# Substitutions in a minibinder designed against a YmaF family protein

The target was a YmaF family protein from Bacillota: MLYTYTRLTTKGADGMNNVNNYGPSHQHKFAGVTSVNLNHSHRYSGFTDPAPSGVPHSHRYYTVTTYDDGHTHIVSGITGTSIELPEGGHYHNFGGESSISGSTPHSHSYKGTTGIS

The starting design was a helical minibinder of 68 residues: QSEDRPSDEAVRQMRRNLREAIREAEEKGPREDARAMLDQKSEEDLRQMTWDEFIEFAKEVERRINAQ

Folding the sequences together gives this model.
């Protein structure tokens, strides 16, 4: 078991608003449809890995696409840096090329923006 | 590439998505090699991988889905 948390949630006792080991960590939902290539496309969805908030940051992400045309692809990467919204919250751009898959080896491009977190 | 490991959520999401892909592929014929490889690794085993190992594992399961 990898210990990724230093302790249980602390309720009011800390007096601190920023705990560097975690606490401000968050995730974003991402989803989309890949480009059409070889006359098909795939849908994908998932959540990014957690990352600290409150500073410019990025998230790792990865998921498996829907099974279409007899195969799937892996969608993975690192988002762009956080984009803050005037009313609060932020999002990230993401994009890239999927893994190579299929009986005729190929990939699909994808791009989008994450949900707001 | 970072030495960070996948989160609990990433591991659970990967296993679910790969199992769904296998299930869909099985409508066209058995995928026992892919299923066996995926079932070899527990959630804890996957959490102990580096990010690169985790992605390579997922790619290998995917290759077995497609090879059947």
């Amino acid at each position: 078991m990898l210990y990724t948390y230093t302790r249980l949630t602390t309720k009011g006792a800390d007096g601190m608003n920023n705990v560097n080991n975690y606490g401000p960590s968050h995730q974003h939902k991402f989803a989309g449809v890949t480009s059409v290539n070889l006359n098909h496309s795939h849908r994908y969805s998932g959540f990014t890995d957690p990352a600290p908030s409150g500073v410019p940051h990025s998230h790792r992400y990865y998921t498996v696409t829907t099974y279409d045309d007899g195969h799937t692809h892996i969608v993975s990467g690192i988002t762009g840096t956080s984009i803050e919204l005037p009313e609060g919250g932020h999002y990230h751009n993401f994009g890239g090329e999927s893994s190579i898959s299929g009986s005729t080896p190929h990939s699909h491009s994808y791009k989008g923006t994450t949900g707001i977190s | 590439q970072s030495e960070d490991r996948p989160s609990d959520e990433a591991v659970r999401q990967m296993r679910r998505n790969l199992r769904e892909a296998i299930r869909e592929a099985e409508e066209k014929g058995p995928r026992e090699d892919a299923r066996a490889m995926l079932d070899q690794k527990s959630e804890e085993d996957l959490r102990q991988m580096t990010w690169d190992e985790f992605i390579e594992f997922a790619k290998e399961v995917e290759r077995r889905i497609n090879a059947q």

The site lay across several strands of the target and their adjoining loops. The strands offered aromatic and aliphatic side chains (Phe47, Tyr62, Val64, Ile74) among polar ones (Ser45, Arg60, Thr63), while the loops contributed Gln27, Asp49, Tyr67 and Thr72.

All structures and outcomes described here were computed, and none was measured in the laboratory. Each variant carried one substitution in the binder and was compared with the working design, the best obtained up to that point. The starting design could not be placed reliably on the target, so its contacts were undefined.

## The binder's helices and N-terminal loop

Gln48Met replaced a glutamine in helix 3 that had no assignable partner. The variant ranked about the same and was not kept. Met48 formed no lasting contact with the target, which suggested that its hydrophobic side chain found nothing to bury itself against.

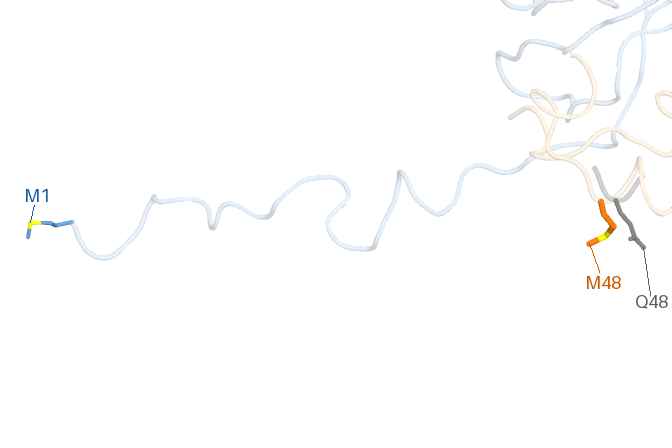
Gln48Met near target Met1, with the old side chain in gray, the new one in orange and the target in blue. Dashes in these pictures mark polar contacts in a single prediction; a bond that most other predictions lack is treated as absent in the text.

Ser2Glu put a negative charge in the N-terminal loop, where the serine's contacts were unknown. It brought neither a predicted gain nor a loss. The binder's placement remained uncertain, leaving no evidence that the carboxylate had found a partner.

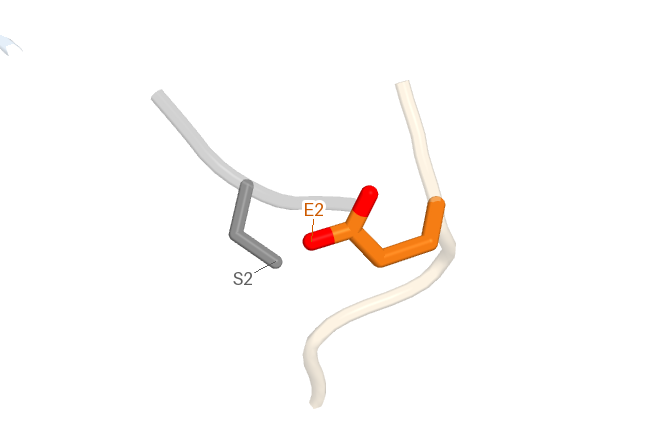
Ser2Glu, with the old binder laid onto the new pose and no target residue near enough to draw.

In helix 1, Leu18Lys exchanged a leucine of undetermined contacts for a charged residue. The result was a poorer predicted binder, still without a reliable pose. Lysine may have disturbed hydrophobic packing within the binder or against the target, but no contacts were available to tell which.

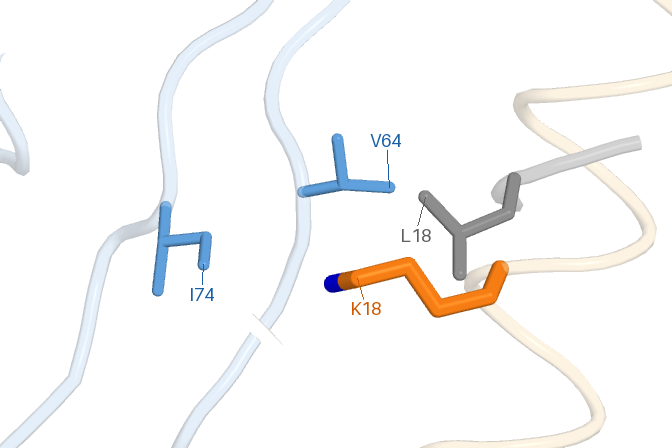
Leu18Lys beside target Val64 and Ile74.

Glu62Met removed a charge from helix 4, at another position with no established partner. The ranking was essentially unchanged, and the glutamate stayed. Met62 lay against target Thr72, His73 and Ile74, so a flexible nonpolar chain apparently fitted there without offering an advantage.

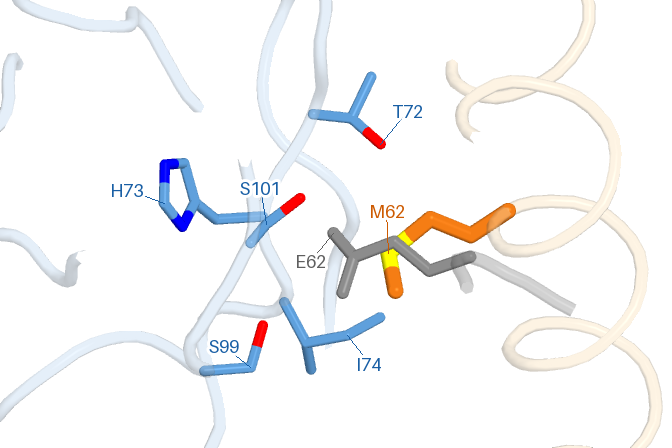
Glu62Met with target Thr72, His73, Ile74, Ser99 and Ser101.

Glu9Asn shortened and neutralized a helix 1 side chain whose contacts were likewise unresolved. This variant ranked level with the working design and was set aside. Asn9 only grazed target Gln27, probably too lightly to anchor the helix.

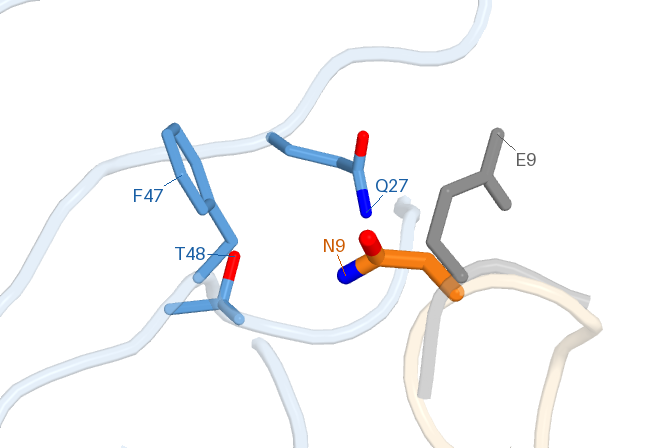
Glu9Asn near target Gln27, Phe47 and Thr48.

Further along helix 1, Ala21Trp placed a large indole where the alanine had no known contact. It ranked worse. No dependable pose emerged, so crowding by the ring was a possible but unsupported explanation.

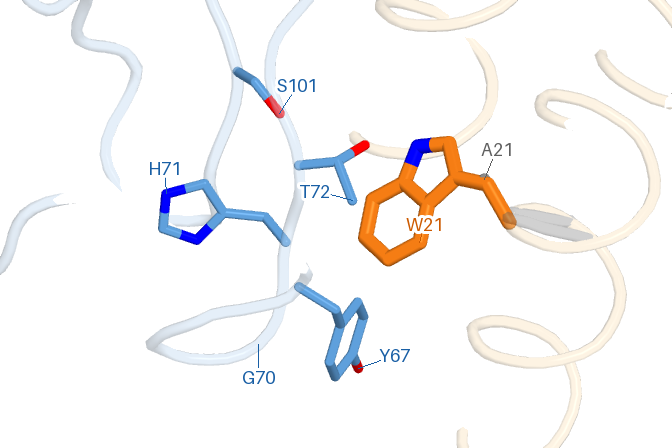
Ala21Trp near target Tyr67, His71 and Thr72, with the old binder laid onto the new pose.

Phe54Asp swapped an aromatic residue of helix 4, with no defined target partner, for a short acid. The ranking hardly moved. The complex remained ill defined, and the result therefore said little about whether a docked binder would tolerate the charge.

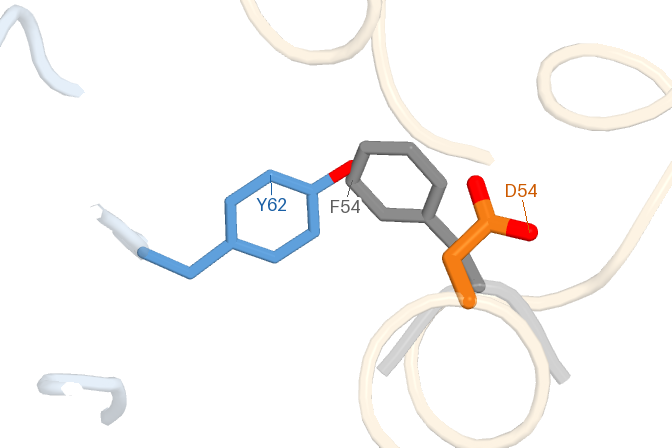
Phe54Asp beside target Tyr62.

Ser2Ala removed the hydroxyl from the loop serine, whose position on the target was still unsettled. The variant was a comparable predicted binder, and the starting sequence remained the working design. Ala2 held no persistent contact, perhaps because a methyl group offered so little surface.

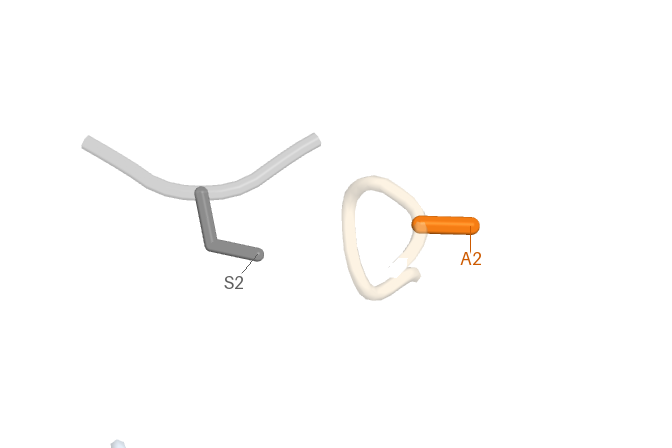
Ser2Ala, with the old binder laid onto the new pose and no target residue within drawing range.

Ser2Pro replaced the same unplaced serine with a cyclic residue. This was a predicted gain, and the variant became the working design. Pro2 made a hydrogen bond through its backbone to target Arg60 and rested against target Ile78. Since neither glutamate nor alanine had helped, the benefit plausibly came from proline's ring, which both restricts the backbone and supplies a nonpolar surface.

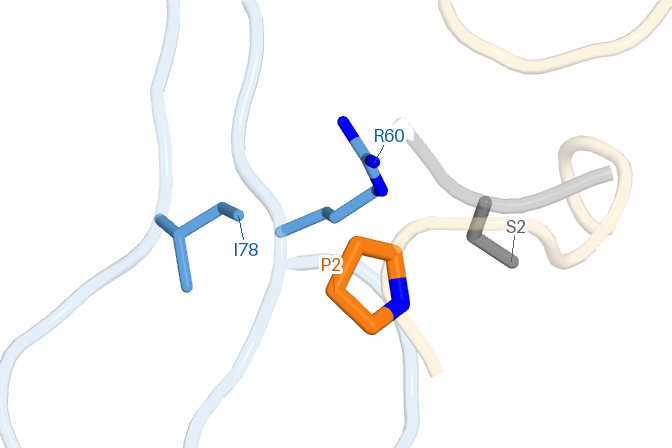
Ser2Pro with target Arg60 and Ile78.

## The surface around target Phe47 and Tyr62

Ala10Leu enlarged a helix 1 residue that had just brushed target Asp49. The variant ranked worse than the working design, and it could no longer be positioned with confidence. The space between the helix and the target may have been too tight for leucine.

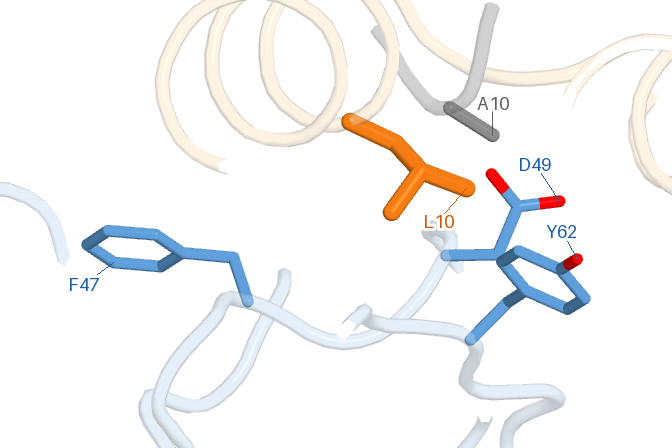
Ala10Leu among target Phe47, Asp49 and Tyr62.

Gln13Asn shortened a helix 1 side chain that was hydrogen bonded to the backbone of target Phe47 and Tyr62. The outcome was a predicted loss, and the pose again became uncertain. Asparagine keeps the amide but lacks one methylene, so the likely problem was that it could not reach the target's strands.

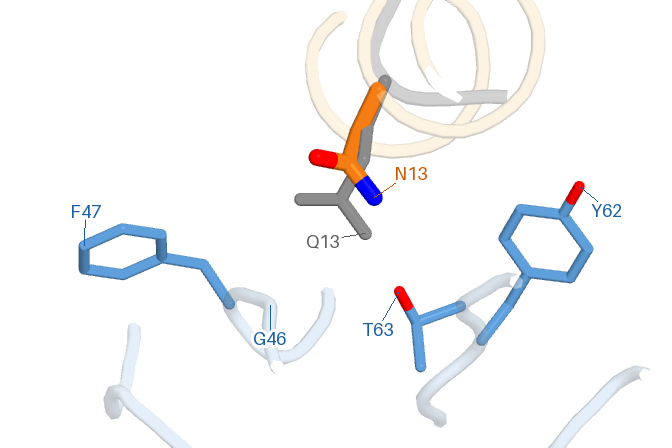
Gln13Asn with target Gly46, Phe47, Tyr62 and Thr63, the variant laid onto the earlier design's pose.

In helix 4, Ala58Val added bulk to a residue that sat against target Tyr62. The variant was a far better predicted binder, and Val58 joined Pro2 in the working design. The valine still contacted Tyr62, but the binder's pose shifted. Binder Ser7 gave up its hydrogen bonding with target Asp49 and its contact with Pro50, and bonded to target Gln27 instead. Binder Glu9 also gained a hydrogen bond to Gln27 and settled against target Phe47. The branched side chain probably filled the space over Tyr62 more fully and reseated the binder, so some of the benefit may have arisen well away from the substitution.

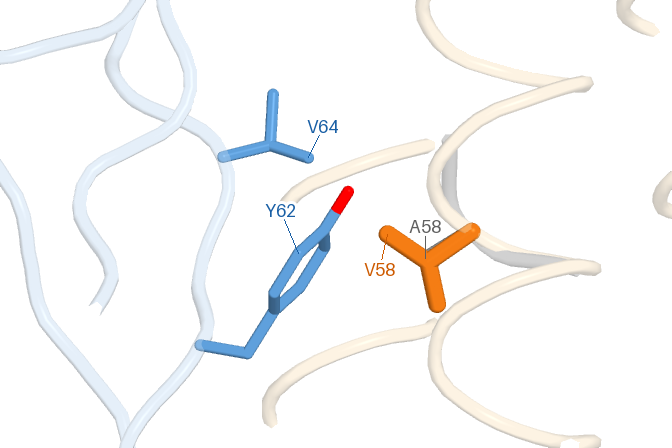
Ala58Val with target Tyr62 and Val64, the old binder laid onto the new pose.

Glu9Leu made a nonpolar residue of the glutamate that now bonded to target Gln27 and lay on Phe47. A large predicted loss followed. Leu9 kept the Phe47 contact, and binder Gln13 gained packing against target Ser45, but the hydrogen bond from position 9 was gone. The polar tip of glutamate thus seemed to supply something that packing could not replace. Glu9Asn had presumably cost nothing earlier because the starting design had no settled bond to lose.

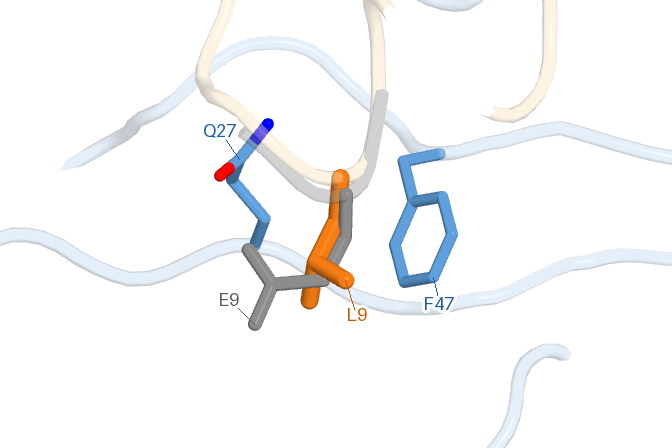
Glu9Leu with target Gln27 and Phe47.

Ala10Leu was then made in the shifted pose, where the alanine lightly touched target Gln27 and Phe47. It gave a poorer predicted binder. Leu10 only skimmed target Phe47, Asp49 and Tyr62, while contacts rearranged elsewhere. Binder Ser7, Gln13 and Met14 gained packing against target Pro50, Gly46 and Tyr62, respectively. However, binder Glu9 lost its bond to Gln27, and binder Trp51 came away from target Thr48 and Asp49. In both backgrounds, leucine appeared to unseat the binder without making a substantial contact of its own.

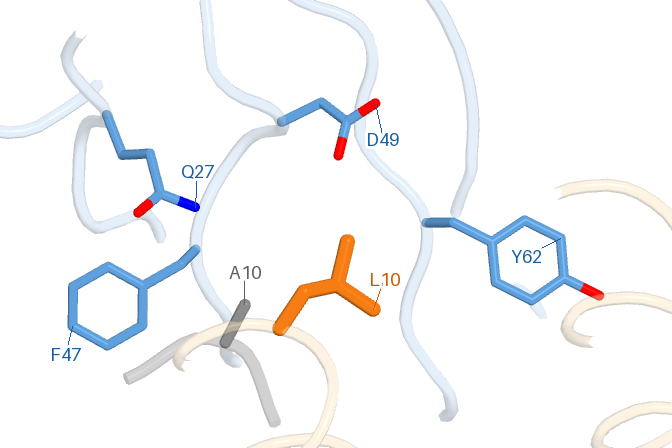
Ala10Leu with target Gln27, Phe47, Asp49 and Tyr62.

Ile55Val trimmed a helix 4 residue that leaned on target Tyr62. The two designs ranked about equally, and isoleucine was retained. Val55 preserved the contact, suggesting that either branched side chain covered the ring adequately.

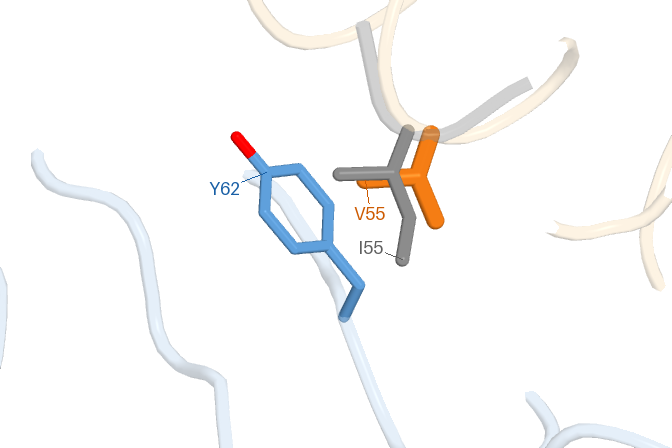
Ile55Val beside target Tyr62.

## The margins of the interface

Glu27Arg reversed the charge of a binder residue in helix 1 that had no stable contact with the target. There was no appreciable predicted change, and the variant was not adopted. Arg27 also failed to engage the target, which probably explained why the sign of the charge mattered little.

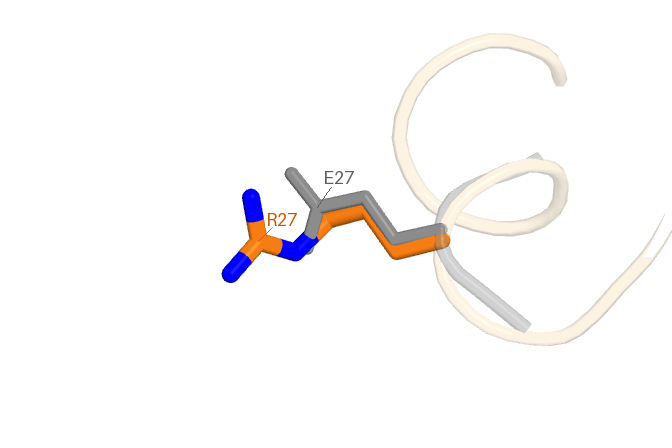
Glu27Arg, with no target residue close enough to be shown.

Asp4Arg reversed a charge in the N-terminal loop, where the aspartate had no regular partner on the target. The variant ranked alongside the working design and did not replace it. Arg4 lay against target Asp49 and Pro50 and formed a salt bridge with Asp49. These added contacts did not account for the flat outcome, although an exposed ion pair may barely repay the cost of shedding water and ordering a flexible loop.

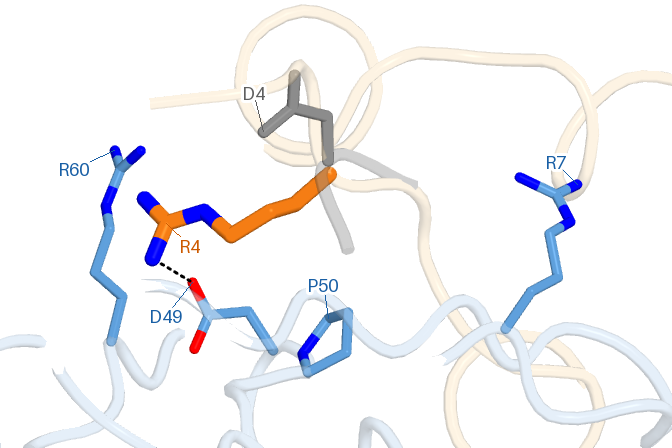
Asp4Arg with target Arg7, Asp49, Pro50 and Arg60.

## The interface as a whole

The best design combined Ser2Pro and Ala58Val, ranked far better than the start and had a confidently predicted interface.

Its sequence was: QPEDRPSDEAVRQMRRNLREAIREAEEKGPREDARAMLDQKSEEDLRQMTWDEFIEFVKEVERRINAQ

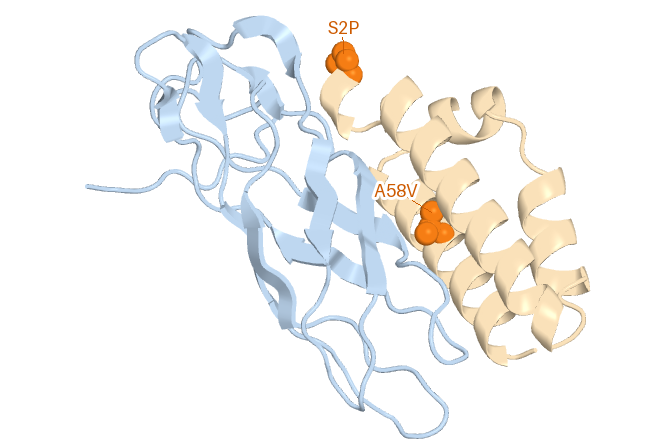
The final complex, with the target in pale blue, the binder in pale orange and the side chains that differ from the start as orange spheres.

In this model, binder Ser7 and Glu9 hydrogen bonded to target Gln27, while Glu9 and Gln13 covered target Phe47. Binder Gln13 and Asn17 bonded to target Ser45, the latter through the serine's backbone, and Asn17 also bonded to target Thr63. Binder Met14 and Leu18 rested on target Thr63 and Val64, respectively. Target Tyr67 was surrounded by binder Glu24, Ala25 and Ile65 and hydrogen bonded to binder Arg31.

Along helix 4, binder Trp51 lay over target Thr48, Asp49 and Arg60, and binder Asp52 formed a salt bridge with that arginine. Binder Ile55 and Val58 shared target Tyr62. Binder Glu62 contacted target Val64 and Ile74, binder Asn66 contacted target His71, and both hydrogen bonded to target Thr72. Many of these binder positions were never varied, so their individual contributions remained unknown.

The predictions favored a binder that met target Tyr62 with branched nonpolar side chains: valine rather than alanine at position 58, and isoleucine or valine at 55. Around target Gln27, Ser45 and Phe47, they favored long polar residues able to pack and hydrogen bond at once, namely glutamate at 9 and glutamine at 13. Proline was preferred at position 2, although it was not among the final interface contacts. Charge reversals at 4 and 27 offered no predicted advantage. The changes to avoid, according to the predictions, were bulky replacements for alanine at 10 or 21, lysine in place of leucine at 18, a shorter amide at 13 and, above all, a purely nonpolar side chain at 9.